# Interface changes in a minibinder against an Acidocella MarR regulator

The target was a MarR family winged helix-turn-helix transcriptional regulator from Acidocella. Its binding site was largely helical, with small nonpolar residues lying among charged side chains.

Target sequence: MAKTERIPQRDIYDLPDFPSRRTAPYLIQQLARLMATDYHTRVAATGVAPAQAYVLRELWRNEPLSQVEISERLDIGKATVGQSLKRLERAGFIERRRNPEDGRVIMVHLTEKGRGARAPLAAAAVRQVQDIAQVLGAEAARALETQLELLVTEHRNRLKR

Starting binder, 63 residues: SDEFSDEEKKAGKKAEKKANKYLDKIEDSDDKDERYKLLTDPEFAAAADVAAGYWLKNYLGKQ

The two are predicted to dock like this:
């Protein structure tokens, strides 16, 4: 018996059992959007958007990195990373240099401005962690982190295969 | 004055190094209780605030 003879068009969004907005998949996505907005407000004085801050975070301890390496670390497409790198370079946070061992590879280095930005950008993230612990209590907040780490690992593994 | 003295630069750089030490320890720890203690340490909060204020003024002219 042929199980799947037809290829669905546009209808991956026509699922018969759309999850309630009180289920974990919906709530996780909603919370991510709310927290990204909150983070942006906290760091607005820096002029750095959250997507750019994620790129800087990968570089603070791991510079230099290529665009591909940053894309892999963040689970974000290369084009999206490229846009963040362009904005960060224009704002003076990074410099791009050719890899001396392979001139076709461009490596991303932090400037002094980019290295120093860790303090304001990371402090804002730390305050978000503290805010979660204030709402849930420290024990429940740590348990949530453990559960989220497990889910992130499982989903990353599914996307690999 | 509206420019940094040598003492202000030194204090800002010292605070940055201290905040970064805390952040490195937080990132390296597998112990969630240890990470929480570091995240809530008043010395980390103070160092981060001084370093952030220096950075904003030095690179963006904000205070």
């Amino acid at each position: 018996m042929a199980k799947t003879e037809r290829i669905p068009q546009r209808d991956i969004y026509d699922l018969p059992d759309f999850p309630s907005r009180r289920t974990a998949p919906y709530l996780i996505q909603q919370l991510a959007r709310l927290m990204a907005t909150d983070y942006h407000t906290r760091v607005a004085a820096t002029g750095v958007a959250p997507a750019q801050a994620y790129v800087l975070r990968e570089l603070w301890r791991n510079e230099p990195l290529s665009q591909v390496e940053i894309s892999e670390r963040l689970d974000i497409g290369k084009a999206t990373v490229g846009q963040s790198l362009k904005r960060l370079e224009r704002a003076g946070f990074i410099e791009r240099r050719r890899n001396p061992e392979d001139g076709r590879v461009i490596m991303v280095h932090l400037t002094e401005k980019g290295r120093g930005a860790r303090a304001p950008l990371a402090a804002a993230a730390v305050r978000q962690v503290q805010d979660i612990a204030q709402v849930l209590g420290a024990e429940a907040a740590r348990a949530l982190e453990t559960q989220l780490e497990l889910l992130v690992t499982e989903h990353r593994n599914r996307l690999k295969r | 004055s509206d420019e940094f003295s040598d003492e202000e630069k030194k204090a800002g750089k010292k605070a940055e190094k201290k905040a970064n030490k805390y952040l490195d320890k937080i990132e390296d720890s597998d112990d969630k209780d240890e990470r929480y203690k570091l995240l809530t340490d008043p010395e980390f909060a103070a160092a981060a605030d001084v370093a952030a204020g220096y950075w904003l003024k030095n690179y963006l002219g904000k205070q």

No binder was made or tested; all structures and binding effects are predictions. Each candidate was built on the current lead, initially the starting design.

## 1. Positions 27 and 49

With aspartate in place of Glu27 and glutamate in place of Asp49, the binder ranked lower than the starting design. In helix 1, Asp27 kept the salt bridge to target Arg118 but exchanged target Arg61 for Arg57, and binder Asp24 and Asp28 also lost Arg61. In helix 3, position 49 lost its bridge to target Arg127. Conserving charge did not conserve the pairings.

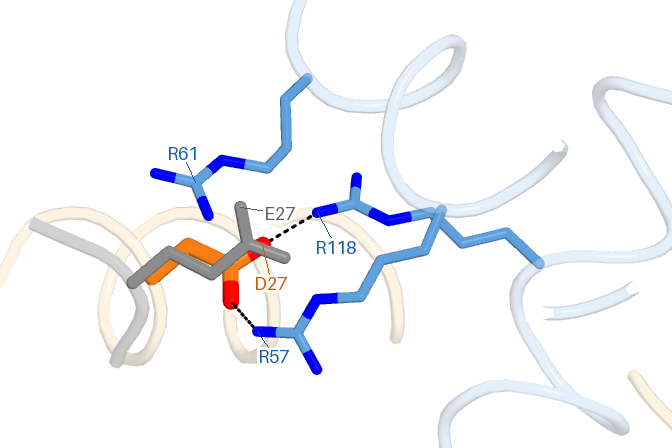
Aspartate (orange) in place of binder Glu27 (gray), with target Arg57, Arg61 and Arg118 (blue). Throughout, dashed lines are the polar contacts of just the one model drawn; only those that persist from model to model count as bonds in the text.

## 2. Positions 24 and 52

Glutamate in place of Asp24 and phenylalanine in place of Ala52 greatly reduced predicted binding. Binder Asp24 had bridged target Arg61 and Arg118, while Ala52, in helix 3, lay against target Pro120. A phenyl ring may be too bulky there, but the candidate could not be placed reliably, leaving the cause unresolved.

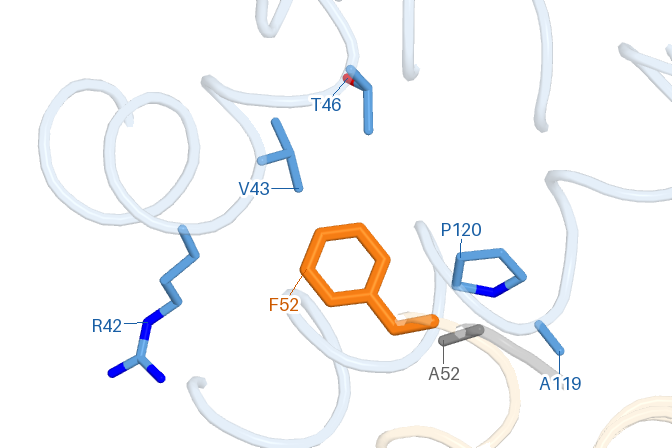
Phenylalanine in place of binder Ala52, with target Thr46, Ala119 and Pro120.

## 3. Positions 32 and 36

The candidate with arginine in place of Lys32 and phenylalanine in place of Tyr36, both in helix 2, ranked lower. Arg32 retained a salt bridge to target Glu149 but left target Arg142 to hydrogen-bond with Thr146. The ring at 36 moved from target Ala133 to Ala138, Ala141, Arg142 and Glu145. Binder Leu39 lost target Val126, suggesting a less favorable seating of the helix.

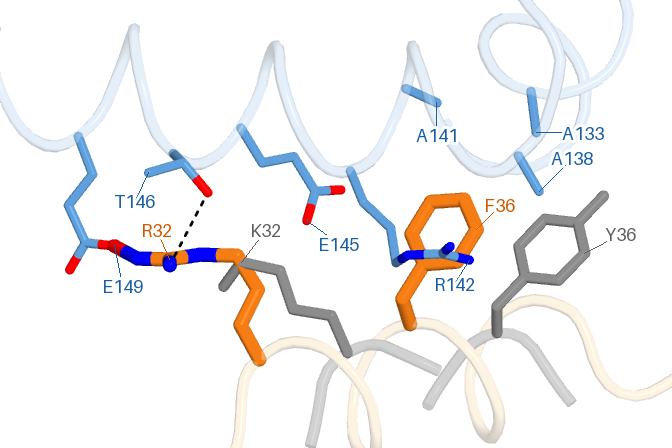
Arginine and phenylalanine in place of binder Lys32 and Tyr36, with target Ala133, Arg142, Thr146 and Glu149.

## 4. Positions 24 and 33

Predicted binding was sharply reduced with tryptophan in place of both Asp24 and Asp33. Trp24 made no consistent contact, forfeiting the salt bridges to target Arg61 and Arg118, and binder Asp28 lost Arg61 too. In helix 2, Trp33 touched target Arg142 but could not pair with its charge as aspartate had. Removing acids opposite these arginines probably contributed.

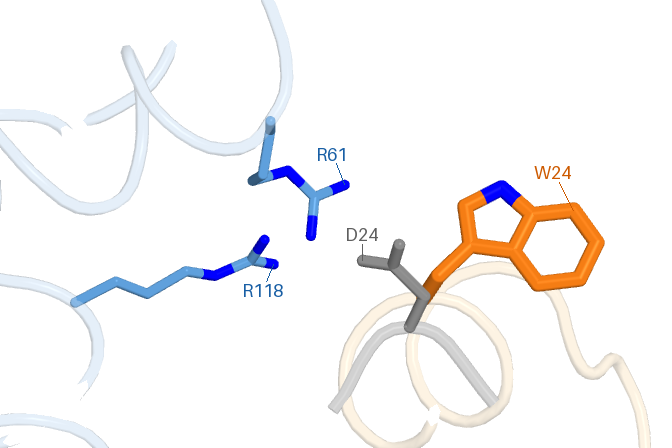
Tryptophan in place of binder Asp24, with target Arg61 and Arg118.

## 5. Positions 27 and 56

A binder carrying valine in place of Glu27 and tryptophan in place of Leu56 ranked far lower. Val27 rested against target Arg61 without glutamate's salt bridges, and binder Asp24 and Asp28 lost that arginine. In helix 3, Trp56 kept target Ala45 and Thr46 and added Pro120. The extra nonpolar contact apparently did not offset the disrupted charge network.

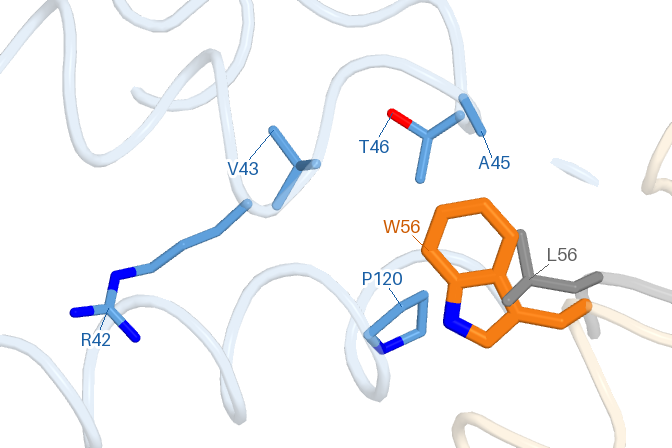
Tryptophan in place of binder Leu56, with target Ala45, Thr46 and Pro120.

## 6. Positions 32 and 52

Arginine in place of Lys32 and serine in place of Ala52 left predicted binding essentially unchanged. Arg32 preserved contacts with target Arg142 and Glu149 and added a salt bridge to Glu145, while the small Ser52 still met target Pro120. The added bridge brought no evident benefit, and the starting design remained the current lead.

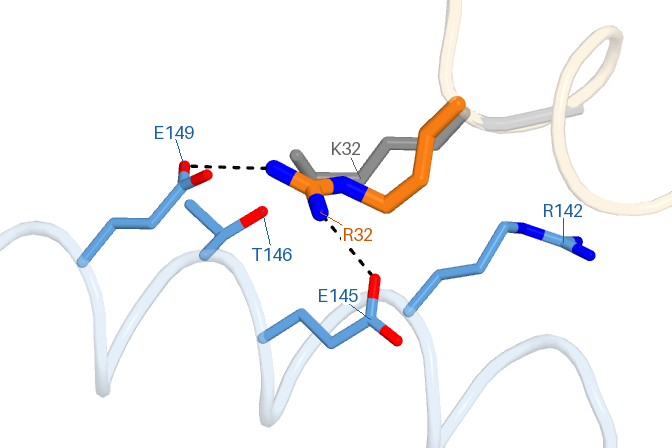
Arginine in place of binder Lys32, with target Arg142, Glu145 and Glu149.

## 7. Positions 36 and 55

With tryptophan in place of Tyr36 and arginine in place of Trp55, the candidate ranked far lower. In helix 3, Trp55 had occupied a pocket formed by target Thr46, Phe93, Lys113, Gly116, Ala117 and Pro120. Arginine kept only Gly116 and Pro120, and its new salt bridge to target Glu112 was probably a poor substitute for a broad ring. Trp36 shifted as Phe36 had, and binder Leu39 again lost target Val126.

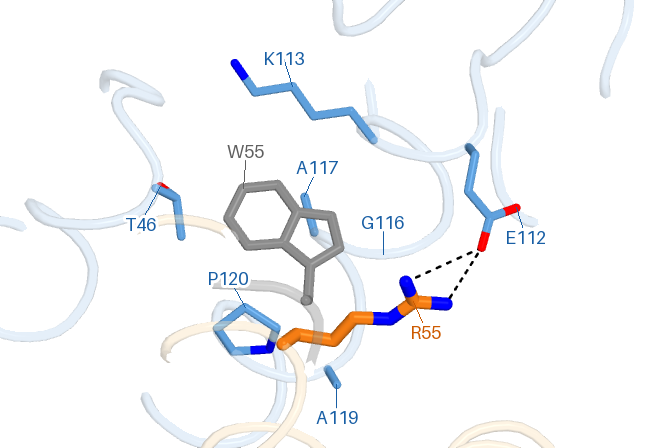
Arginine in place of binder Trp55, with target Thr46, Glu112, Gly116 and Pro120.

## 8. Positions 32 and 52

Tyrosine in place of Lys32 and threonine in place of Ala52 improved predicted binding. Tyr32 gave up the bridge to target Glu149 and lay across Ala141, Arg142 and Glu145, whose aliphatic portions can support a ring. Thr52 stayed against target Pro120. Binder Leu39 gained target Val129 and Gln130, and binder Thr40 also reached Gln130, suggesting a closer fit of helix 2. Both changes entered the current lead, their separate contributions unknown.

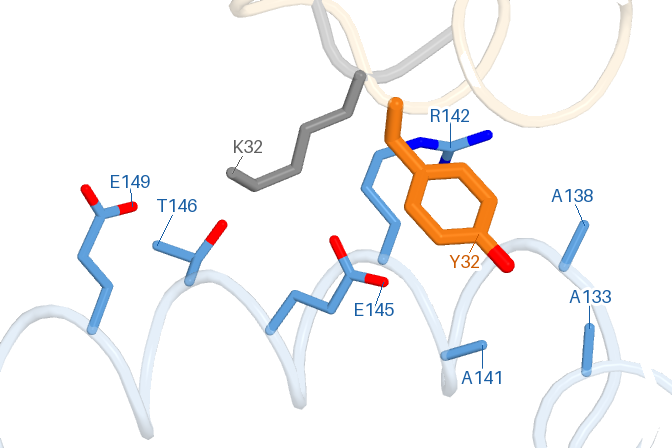
Tyrosine in place of binder Lys32, with target Ala141, Arg142, Glu145 and Glu149.

## 9. Positions 27 and 35

The candidate with alanine in place of Glu27 and leucine in place of Arg35 ranked lower than the new lead. Ala27 touched target Arg61 but could bridge neither it nor Arg118. In helix 2, Arg35 had paired with target Glu145, whereas leucine found no lasting partner. Both changes removed complementary charges, a plausible reason for the decline.

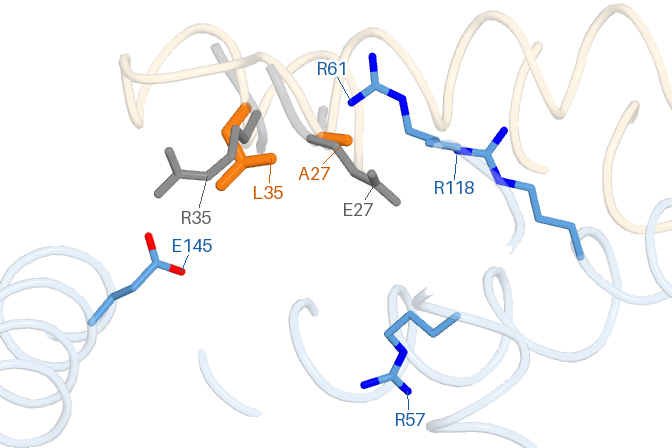
Alanine and leucine in place of binder Glu27 and Arg35, with target Arg61, Arg118 and Glu145.

## 10. Positions 27 and 32

Aspartate in place of Glu27 and lysine in place of Tyr32 reduced predicted binding. The shorter acid held target Arg118 but not Arg61. Lys32 contacted only target Arg142, where the ring had also covered Ala141 and Glu145, and binder Thr40 lost target Gln130. Either change could have been responsible.

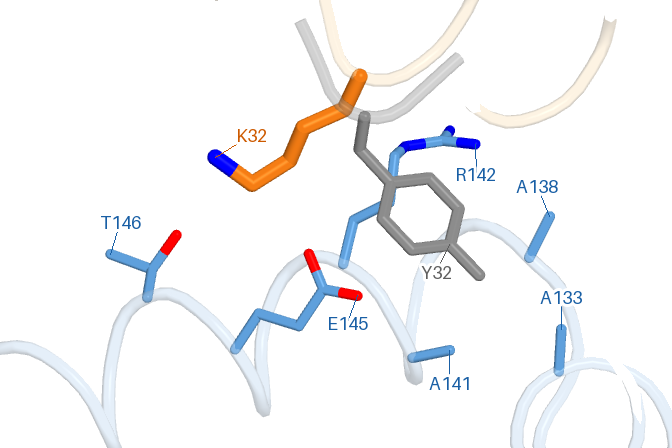
Lysine in place of binder Tyr32, with target Ala141, Arg142 and Glu145.

## 11. Positions 28 and 60

With tryptophan in place of Asp28 and asparagine in place of Leu60, the binder ranked lower. In helix 1, Trp28 merely grazed target Arg61, which lost its salt bridges to binder positions 24 and 28. In helix 3, polar Asn60 gave up leucine's contact with target Thr46, and binder Lys62 lost its hydrogen bond to the target Ala45 backbone.

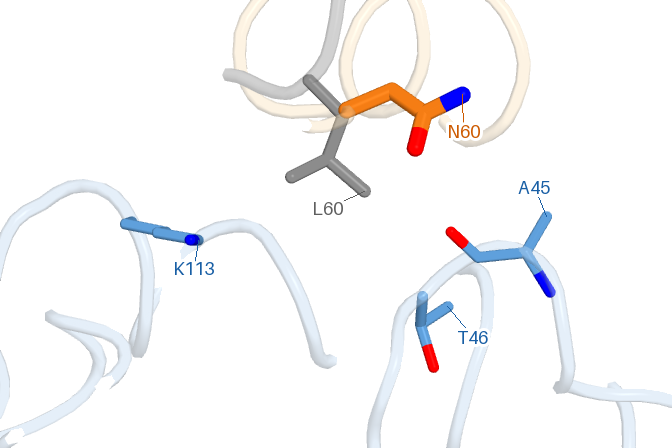
Asparagine in place of binder Leu60, with target Ala45, Thr46 and Lys113.

## 12. Positions 32 and 52

Proline in place of Tyr32 and alanine in place of Thr52 greatly reduced predicted binding. Pro32 only brushed target Arg142 and Thr146, losing the ring's broad contact, and may also have distorted helix 2. Ala52 met target Pro120 as it had in the starting design, making proline the likelier cause, although it was not tried alone.

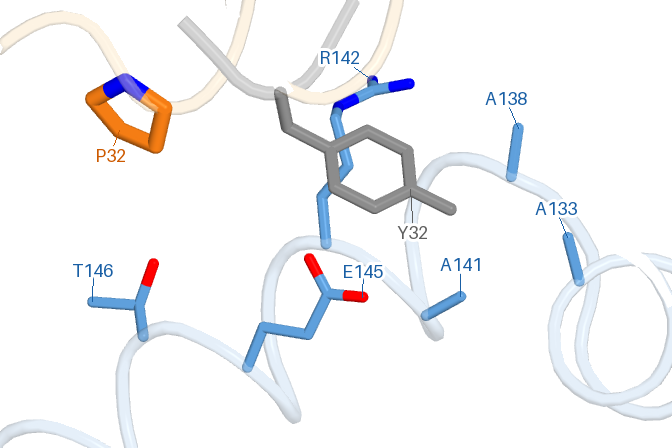
Proline in place of binder Tyr32, with target Ala141, Arg142, Glu145 and Thr146.

## 13. Positions 55 and 59

A candidate bearing serine in place of Trp55 and lysine in place of Tyr59 ranked far lower. Ser55 hydrogen-bonded to the target Gly116 backbone but lost tryptophan's nonpolar contacts. One helical turn along, position 59 moved from target Lys113 to Gly116. As with Arg55, a polar interaction seemed unable to make up for a vacated pocket.

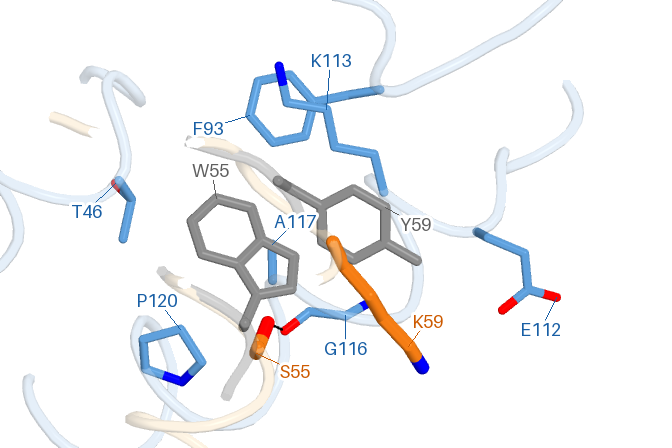
Serine and lysine in place of binder Trp55 and Tyr59, with target Phe93, Lys113, Gly116 and Pro120.

## 14. Positions 27 and 51

With proline in place of Glu27 and glycine in place of Ala51, predicted binding was much reduced. Pro27 touched target Arg61 but lacked the bridges to it and Arg118. Gly51, like alanine, had only marginal contact with target Ala119. Both new residues tend to destabilize helices, which may have compounded the loss of charge.

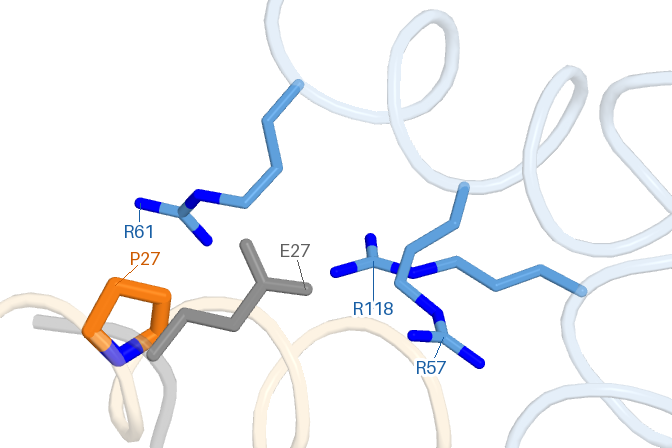
Proline in place of binder Glu27, with target Arg57, Arg61 and Arg118.

## 15. Positions 39 and 55

The binder with methionine in place of Leu39 and phenylalanine in place of Trp55 ranked higher and became the current lead. Phe55 touched the same pocket residues as tryptophan, without the hydrogen bond to the target Lys113 backbone. Met39 kept target Val126, Val129 and a backbone hydrogen bond to Gln130, but no longer nestled against that glutamine. Binder Tyr36 gained target Gln130, and binder Tyr59 gained target Glu112. A subtly better fit is possible, though the contacts do not clearly explain the gain.

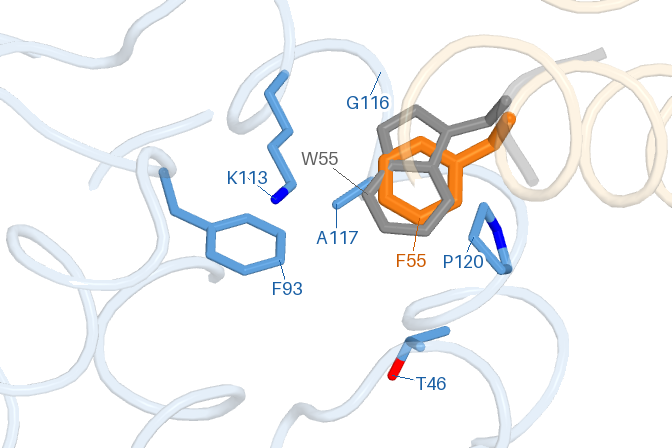
Phenylalanine in place of binder Trp55, with target Thr46, Phe93, Lys113 and Pro120.

## 16. Positions 56 and 59

Tyrosine in place of Leu56 and arginine in place of Tyr59 reduced predicted binding relative to the new lead. Tyr56 retained target Ala45 and Thr46, while Arg59 left target Lys113 for Gly116 and formed a salt bridge and hydrogen bond with Glu112. Binder Phe55 lost target Phe93 and binder Lys62 lost target Ala45, so the new polar contacts may have come at the expense of helix 3's fit.

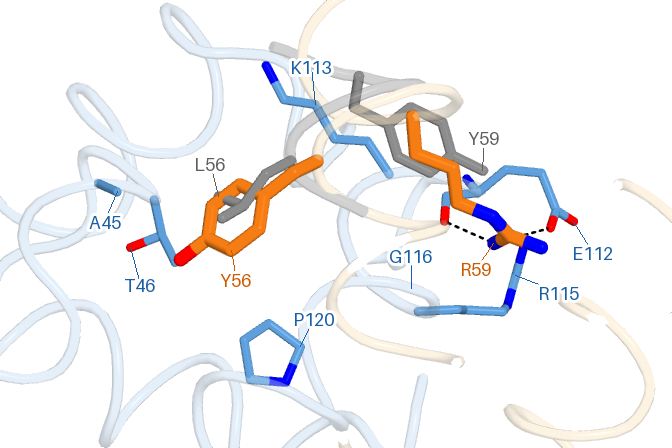
Tyrosine and arginine in place of binder Leu56 and Tyr59, with target Ala45, Thr46, Glu112 and Lys113.

## 17. Positions 13 and 32

With proline in place of Lys13 and leucine in place of Tyr32, the candidate ranked lower. Lys13 had only skimmed target Glu112; proline made no persistent contact and may have strained helix 1. Leu32 kept target Arg142 but lost Ala141 and Glu145, suggesting that hydrophobicity alone did not replace the ring.

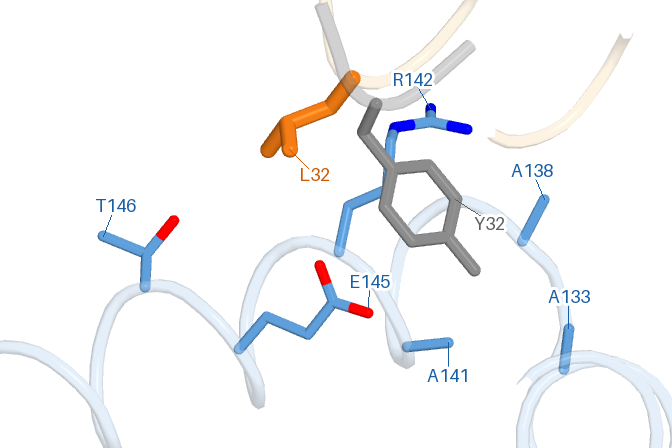
Leucine in place of binder Tyr32, with target Ala141, Arg142 and Glu145.

## 18. Positions 27 and 60

Aspartate in place of Glu27 and methionine in place of Leu60 left predicted binding about unchanged, and neither was kept. Asp27 bridged target Arg57 and Arg118 instead of Arg61 and Arg118, while Met60 preserved the contact with target Thr46. Similar chemistry apparently sufficed here, although binder Tyr59 and Lys62 lost target Glu112 and Ala45, respectively.

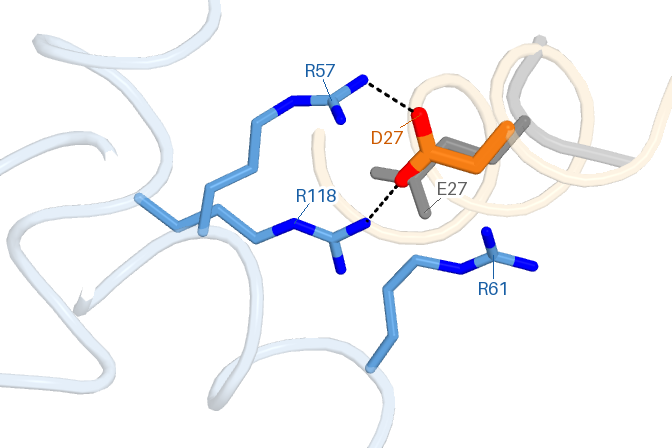
Aspartate in place of binder Glu27, with target Arg57, Arg61 and Arg118.

## The resulting design and the target's preferences

Candidate 15 was the best overall. With tyrosine in place of Lys32, methionine in place of Leu39, threonine in place of Ala52 and phenylalanine in place of Trp55, it ranked far higher than the start, and its interface was predicted with confidence.

Final sequence: SDEFSDEEKKAGKKAEKKANKYLDKIEDSDDYDERYKLMTDPEFAAAADVATGYFLKNYLGKQ

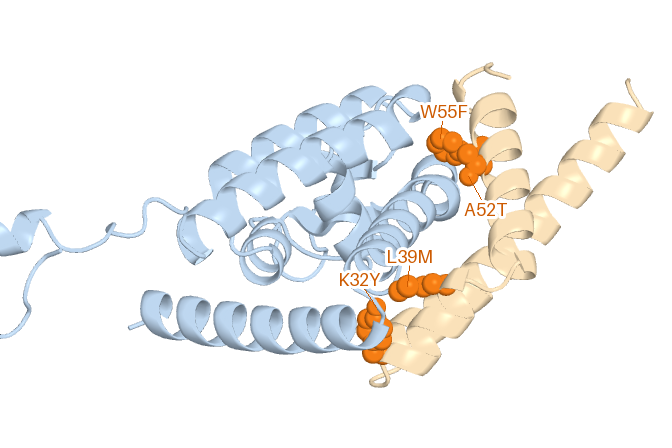
The final complex, with the target pale blue, the binder pale orange and side chains differing from the start as orange spheres.

In binder helix 1, the predictions favored acids at 24, 27 and 28, facing target Arg61 and Arg118. In helix 2, they favored tyrosine at 32 across target Ala141, Arg142 and Glu145, supported by an acid at 33, arginine at 35, tyrosine at 36 and a nonpolar chain at 39 against target Val126 and Val129. In helix 3, they favored a small residue at 52 against target Pro120, an aromatic ring at 55 in the pocket by target Phe93, tyrosine at 59, and aliphatic chains at 56 and 60 beside target Thr46.

Because changes came in pairs, these preferences remain inferences. The predictions argued against removing the helix 1 acids, placing proline in helices, putting a bulky ring at 52, or trading the aromatic contact at 55 for a polar interaction.